# Shaping a minibinder against a ResA-related oxidoreductase

The starting design is a helical minibinder of 67 residues. It lays helices 2 and 4 against a ResA-related thiol:disulfide oxidoreductase from Brachybacterium, possibly one domain of the full protein. Every structure and binding effect here is a computed prediction, not a measurement.

Target sequence: MEIPPEVRAAPLEVRGTTYSGDDFDSAALRGAPLVINVWYASCPPCRVEAPALKAVHADYGPPGVEFVGVNTRDKAGPAAAFEETFGITYPSIPDPDGAVIASMDGSVSPNAVPTTLILDAEGRVAARITNAADQSTLESLLDAVLEEGA

Starting design: MTLKERFKEAGEELKRKDPEVYEDFKEEYLDQPEFKSMLDNEDSLSPKVYDQLAFILELLQVQVKKQ

Co-folded model of the target and the binder:
């Protein structure tokens, strides 16, 4: 679902400590679009979309577009295993108690995994993809959001 | 080999190579009663459930083969 700029809600804030121990705060990343991917390792559609996320991150990733995962279930071991299997190199925040998801103002249902949000450069939700994302959809949405900031 | 035997083999190897990661897999999957039941009843599993277990095994095996 693509959201026109004139009706986007207030900026979304995503904060937490990543699996690597780094602090992540989406408010520090204003000025660039942000892809937020909600996932867990044993999720079959998360497996389906992972190659597309890798490819889009390789083509669009920092400094152009920022990427972060929010992992709803996994301890560090299974999360790392998934990431290594699919070549995912952007960070993820563990969210087993759902606090990060809850702070997203209803943009993500805890039962709707995977979900991919694309935030514009001002941090507003510009697109939401429920179910497995594909590469061409991600690229189209990111191209549109990037053109808005040009 | 059965999935149960394959999980045991890979789990023992991972425990030796990276006990912290092994413990994560153990707590999240291997010790869960429903996971054990599925492995004990491999011949009764739907193809989708079998594929999910096979994928978890693949994740464990990736960690075993990691340098």
């Amino acid at each position: 679902m693509e959201i026109p700029p004139e009706v986007r809600a207030a900026p979304l804030e995503v904060r937490g400590t990543t699996y690597s121990g780094d602090d992540f705060d989406s408010a520090a990343l204003r000025g660039a679009p942000l892809v937020i991917n909600v996932w867990y390792a044993s999720c079959p559609p998360c497996r389906v979309e992972a190659p597309a996320l890798k490819a889009v991150h390789a083509d669009y990733g920092p400094p152009g577009v920022e990427f972060v995962g929010v992992n709803t279930r996994d301890k560090a071991g299974p999360a790392a295993a998934f990431e290594e299997t699919f070549g995912i190199t952007y960070p993820s925040i563990p969210d087993p108690d759902g606090a990060v998801i809850a702070s997203m103002d209803g943009s993500v249902s805890p039962n709707a995994v995977p979900t991919t949000l694309i935030l514009d450069a001002e941090g507003r939700v510009a697109a939401r993809i429920t179910n497995a994302a594909d590469q061409s959809t991600l690229e189209s949405l990111l191209d549109a959001v990037l053109e808005e900031g040009a | 080999m059965t999935l149960k035997e394959r999980f045991k083999e890979a789990g023992e190897e991972l425990k030796r190579k990276d006990p912290e990661v092994y413990e994560d897999f153990k707590e999240e999957y291997l010790d869960q009663p429903e996971f054990k039941s599925m492995l004990d009843n491999e011949d009764s599993l739907s193809p989708k459930v079998y594929d999910q277990l096979a994928f978890i095994l693949e994740l464990l095996q990736v960690q075993v083969k990691k340098q």

Binder helix 2 lies along the target's D74 and K75 loop and the start of the next helix, at G77 and P78. Binder helix 4 runs from the target's S42, P44 and R47 across to A81, F82, E84 and F86. Each trial edits the working design, meaning the best one so far.

## The two contact helices

Does F25M + F55I + L59V + Q63V weaken or strengthen binding? It is predicted to weaken it greatly, and no reliable bound arrangement emerges. The binder's F25 originally rests on the target's P78 and A81, F55 on R47, F82 and F86, and L59 on A41, A81 and F82, while Q63 hydrogen bonds to E84. Trimming so much nonpolar surface may leave gaps, but no one edit can be blamed.

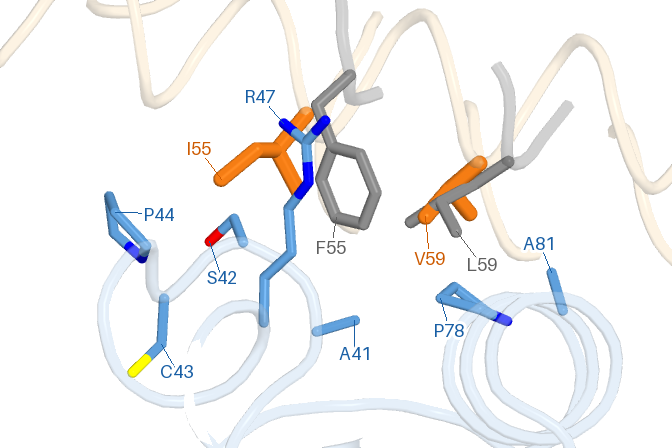
F55I and L59V near the target's A41, R47 and A81, with old side chains in gray, new ones in orange and target residues in blue. Each close-up shows one of several predicted models, with close polar atoms joined by dashes; the discussion ignores those that don't recur across predictions.

Before I put D24N + F25L + F55Y + K66M on the order sheet, does it hurt binding? Yes, predicted binding suffers badly, and the binder's placement becomes uncertain. The set removes the charge from D24, which hydrogen bonds to the backbone of target G77, and from K66, which pairs with target E84. It also alters both interface phenylalanines, so the causes cannot be separated.

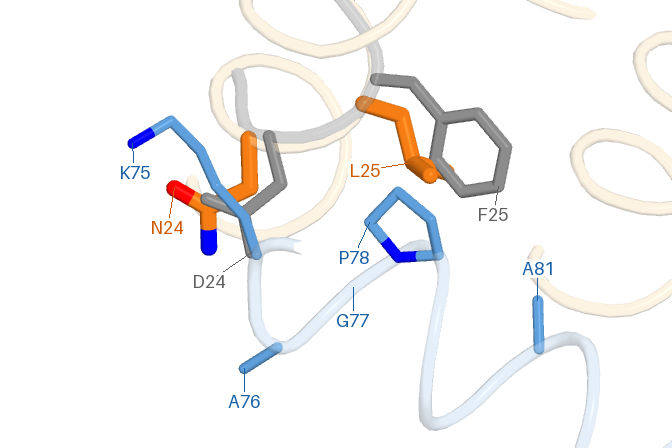
D24N and F25L, overlaid on the earlier pose, beside the target's K75, G77, P78 and A81.

What does P47E do to the strength of the complex? It strengthens it in the prediction, and the edit joins the working design. Neither proline nor glutamate at this helix 4 position touches the target consistently, so contacts don't explain the gain. Proline lacks a backbone NH, and replacing it may help the helix form.

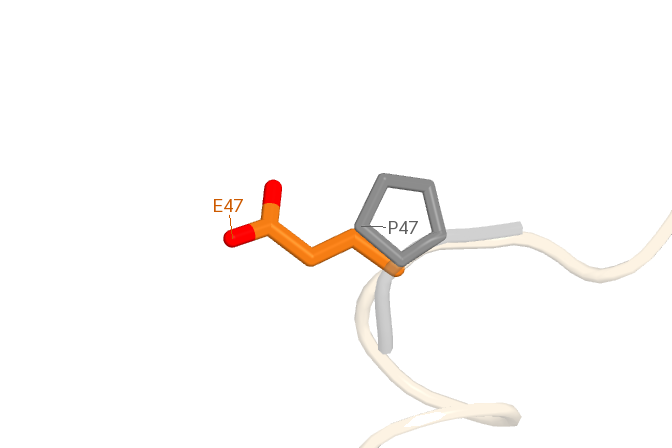
P47E on the binder, with no target residue close enough to draw.

Can you tell me whether F25Y + E28M + L59M + Q63M improves or worsens binding? The prediction is far worse, with no dependable docking. Methionines replace E28, which hydrogen bonds to the backbone of target K75, L59, which lies on A81 and F82, and Q63, the partner of E84. F25 also gains a hydroxyl. Lost hydrogen bonds or poorer fit could each be responsible.

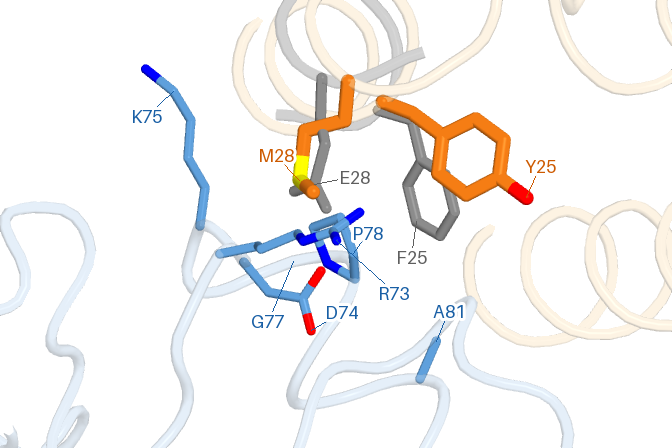
E28M and F25Y near the target's D74, K75, P78 and A81.

Does L59F alone weaken or strengthen binding? It weakens predicted binding sharply, leaving no trustworthy pose. Leucine nestles against the target's A81 and F82, and phenylalanine is just as nonpolar but larger and flatter. Shape probably matters here, which would also fit the earlier sets containing valine and methionine.

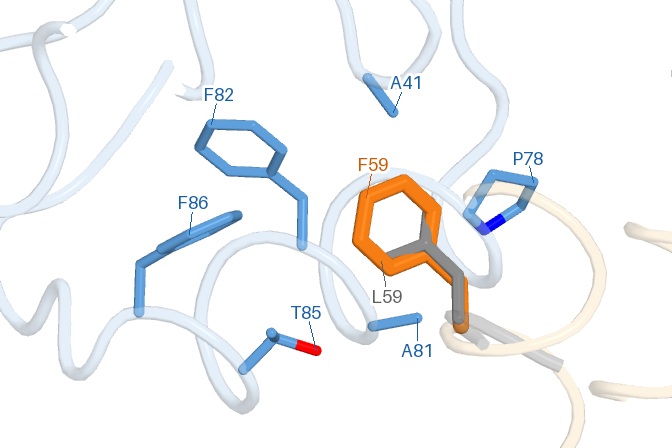
L59F among the target's A41, A81, F82 and F86.

## Helix 2 and the surface behind it

Would ordering D24Q cost us any binding? No, it is predicted to be essentially neutral, and the working design keeps D24. Glutamine preserves the contact with target K75 and the hydrogen bond to the G77 backbone, so that bond apparently needs no negative charge. Close packing against G77 goes, as does binder F25's contact with A81, while binder V62 reaches E84.

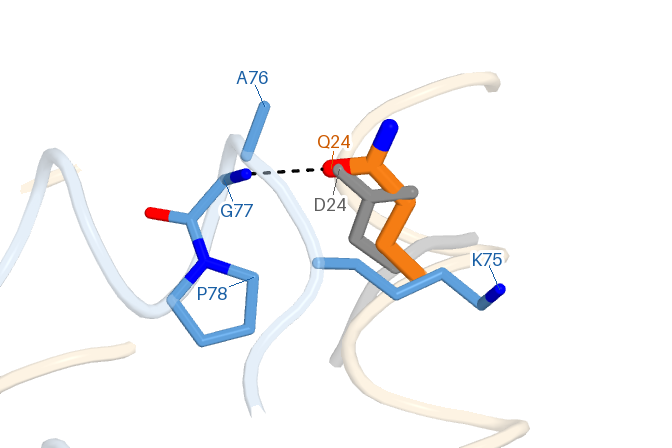
D24Q beside the target's K75, G77 and P78.

What does K8E do to the complex? Nothing notable in the prediction, so K8 stays. This helix 1 position makes no lasting target contact with either side chain, which probably explains why reversing its charge matters so little.

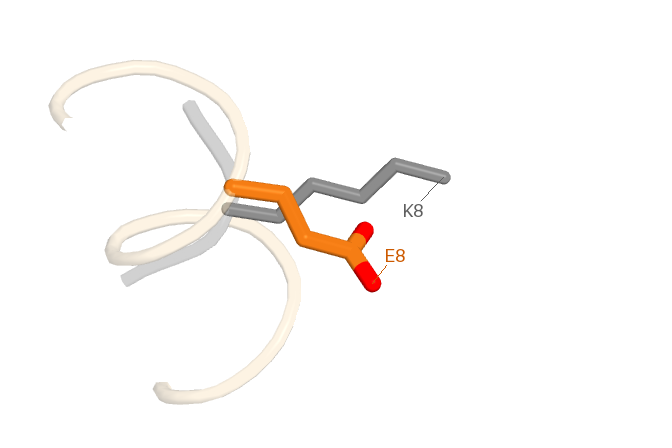
K8E on the binder, with no target residue within drawing range.

Does Y29W improve or worsen binding? It is predicted to worsen it severely, and the binder finds no convincing seat. The tyrosine lies against the target's S42 and P78, spanning two stretches of the target chain. Tryptophan is also aromatic, but its wider double ring may not fit that space.

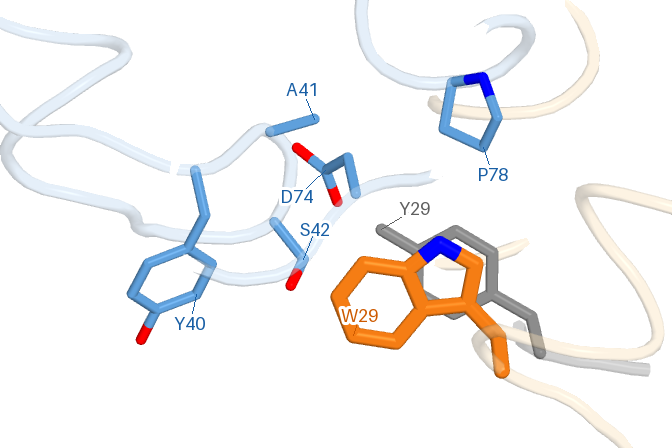
Y29W, overlaid on the earlier pose, near the target's S42, D74 and P78.

Is binding weaker or stronger with E27F? Weaker, by prediction. The glutamate both lies along target K75 and forms a salt bridge with it. Phenylalanine keeps the touch but cannot pair with the charge, and a contact gained between binder D24 and target P78 does not compensate. The salt bridge seems to be what this position contributes.

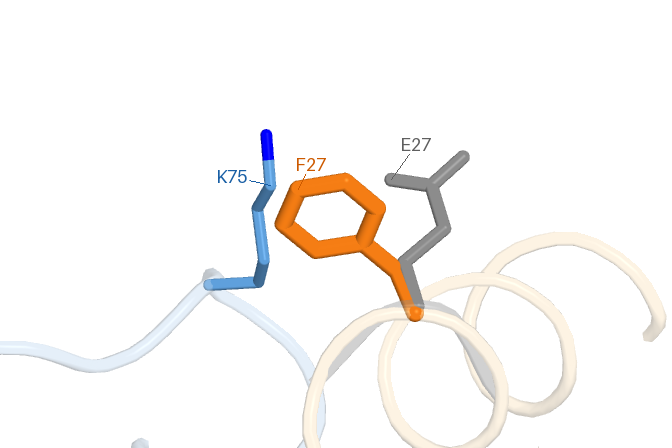
E27F next to the target's K75.

Before E28S goes on the order sheet, does it hurt binding? Yes, predicted binding suffers. E28 sits close to the like charge of target D74, but it also presses against D74 and P78. Serine keeps the hydrogen bond to the K75 backbone and loses that packing, while binder F25 loses A81. Even with binder Y29 now hydrogen bonding to S42 and D74, the lost packing seems to outweigh any relief from repulsion.

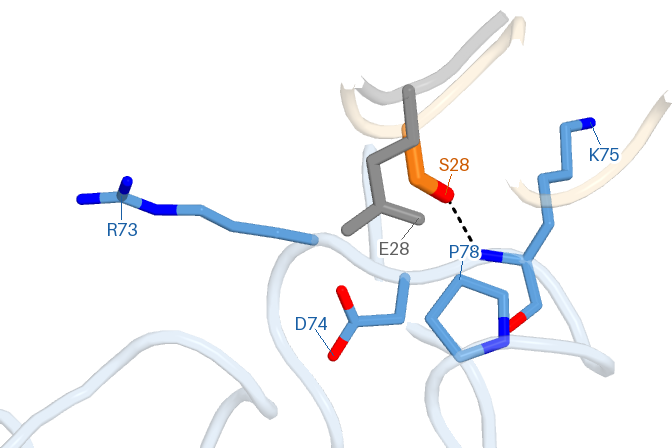
E28S beside the target's D74, K75 and P78.

What, then, does E28K do to the complex? It weakens it greatly in the prediction, and no credible pose remains. A positive charge might seem a natural partner for target D74, but the target's R73 and K75 flank that residue. Lysine also cannot accept a hydrogen bond from the K75 backbone. Together with the serine result, this suggests that the site wants both glutamate's length and an accepting oxygen.

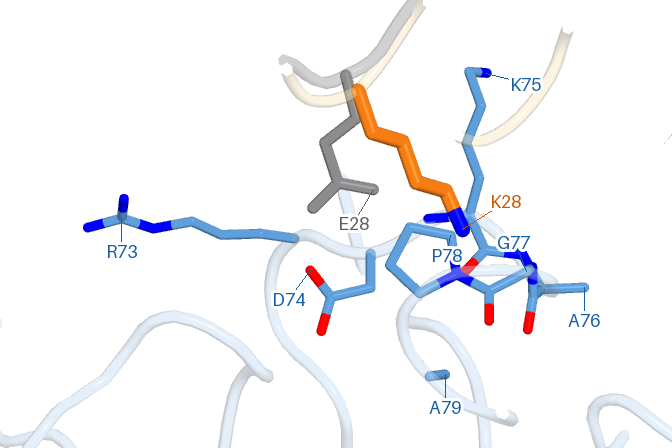
E28K, overlaid on the earlier pose, near the target's R73, D74, K75 and P78.

## Helix 4 and its neighbors across the interface

Can you tell whether Q52N improves or worsens binding? It improves predicted binding and is carried forward alongside P47E. Glutamine simply rests against target P44. Asparagine keeps that contact and adds hydrogen bonds to the S42 backbone and to R47. Being one carbon shorter seems to put the amide where the target can use it.

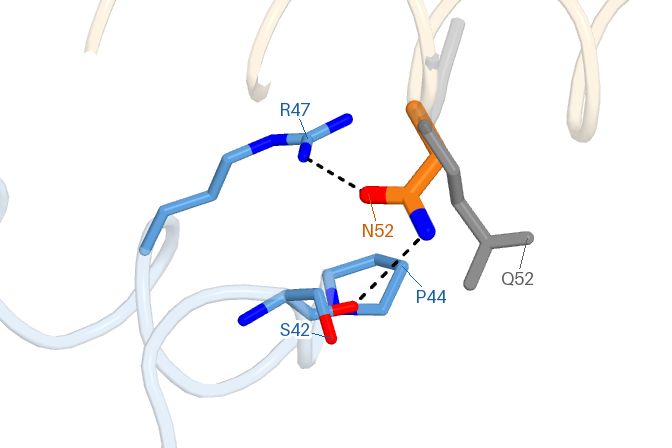
Q52N with the target's S42, P44 and R47.

Does D24E + D51N + F55Y + E58F weaken or strengthen binding? It weakens it in the prediction. E24 keeps the hydrogen bond to target G77 but no longer fits closely against G77 and P78. N51, like the aspartate by this stage, only grazes R47. F58 gains a firmer contact with T85, and binder V21 and L59 gain G77 and A41. However, both Y55 and L59 lose target F82, a plausible cause that this trial cannot isolate.

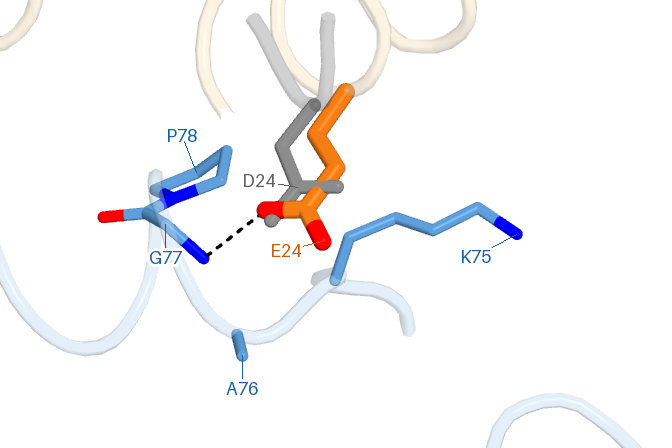
D24E beside the target's K75, G77 and P78.

If I order Y29Q, does binding suffer? Yes, it is predicted to suffer badly. Glutamine forms a hydrogen bond to target S42, and binder V21 gains G77, but the ring's packing against S42 and P78 disappears. Since tryptophan also fares badly, the site seems to need a ring of about tyrosine's size.

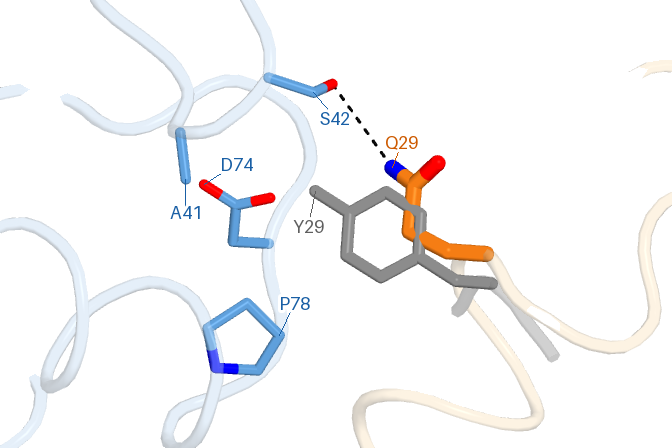
Y29Q near the target's S42, D74 and P78.

What does D51S + Q63A + V64I + K66R do to the complex? It strengthens the modelled complex, and all four edits enter the working design. A63 gives up the hydrogen bond to target E84 and only brushes A81, while R66 touches E84 without lysine's salt bridge. S51 remains marginal to R47, and I64, like the valine, has no regular target contact. Meanwhile binder V62 settles onto A81 and E84, and V21 onto G77. Closer packing may repay the lost polar bonds, though no single edit can take the credit.

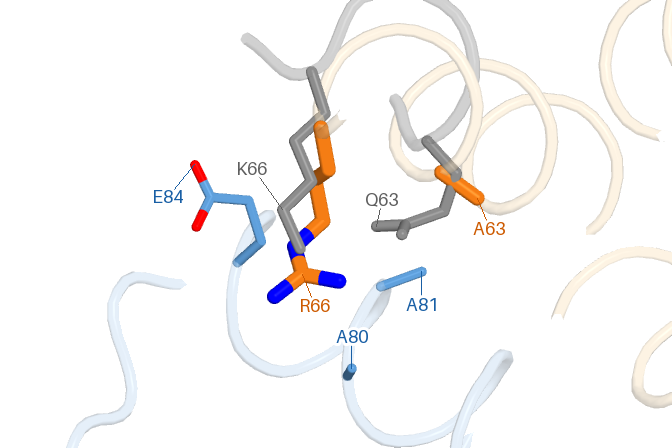
Q63A and K66R near the target's A80, A81 and E84.

Does K48E improve or worsen binding? Neither; the prediction is about level, and K48 stays. Neither side chain holds a contact with the target. The position neighbors binder E47, so adding negative charge to this stretch is evidently not enough to help.

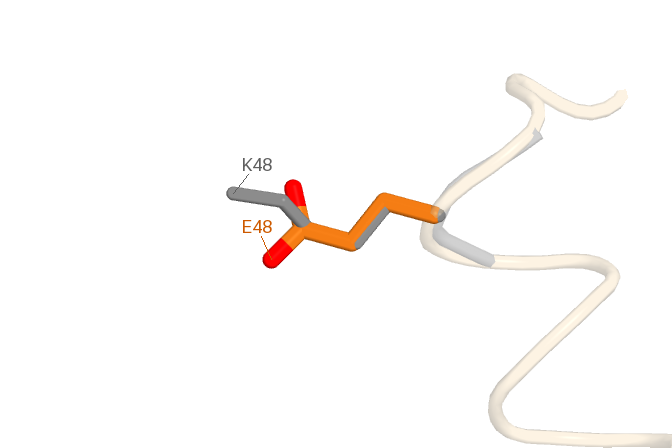
K48E on the binder, with no target residue near enough to show.

Does E28R + F55Y + I56L + E58Y weaken or strengthen binding? Predicted binding falls steeply, and the bound position becomes unreliable. Arginine brings a positive charge to the site beside target K75, as lysine did, which makes it a reasonable suspect. But the set also changes F55 against F82 and F86, I56 against S42, and E58 at the edge of T85, so the cause stays open.

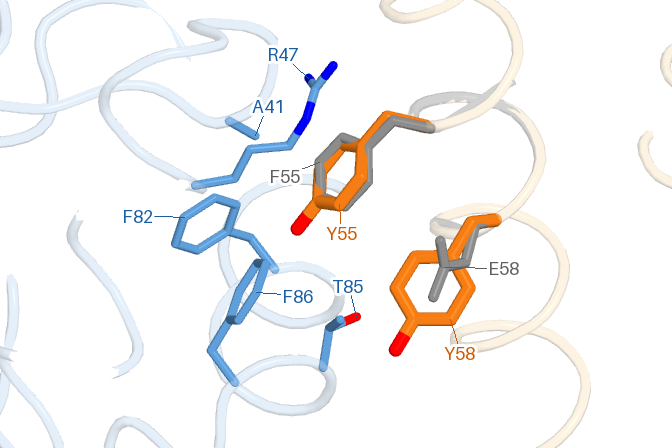
F55Y and E58Y, overlaid on the earlier pose, near the target's R47, F82, T85 and F86.

## What this target wants

The best design carries P47E + D51S + Q52N + Q63A + V64I + K66R. Its predicted binding is far better than the starting design's, and its interface is modelled with confidence.

Final design: MTLKERFKEAGEELKRKDPEVYEDFKEEYLDQPEFKSMLDNEDSLSEKVYSNLAFILELLQVAIKRQ

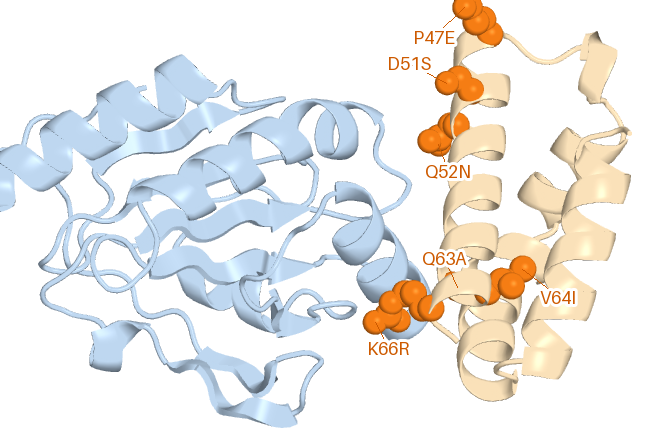
The final complex, with the target in pale blue, the binder in pale orange and side chains that differ from the start as orange spheres.

On binder helix 2, the predictions favor tyrosine at 29 against the target's S42 and P78, glutamate at 27 for the K75 salt bridge, and glutamate at 28 for packing and the K75 backbone bond. Position 24 can reach the G77 backbone with either aspartate or glutamine.

On helix 4, they favor asparagine at 52 to bond with the target's S42 and R47, leucine at 59 against A81 and F82, and glutamate over proline at 47. Keeping F25 and F55 looks prudent, although they change only in combinations. The support for A63 and R66, with V62 lying on the target's A81 and E84, likewise comes from a combined trial.

The predictions argue against larger rings at 29 or 59, giving up the ring at 29 or the charge at 27, and a short or positive side chain at 28. On this surface, a new hydrogen bond appears most useful when the existing packing is kept.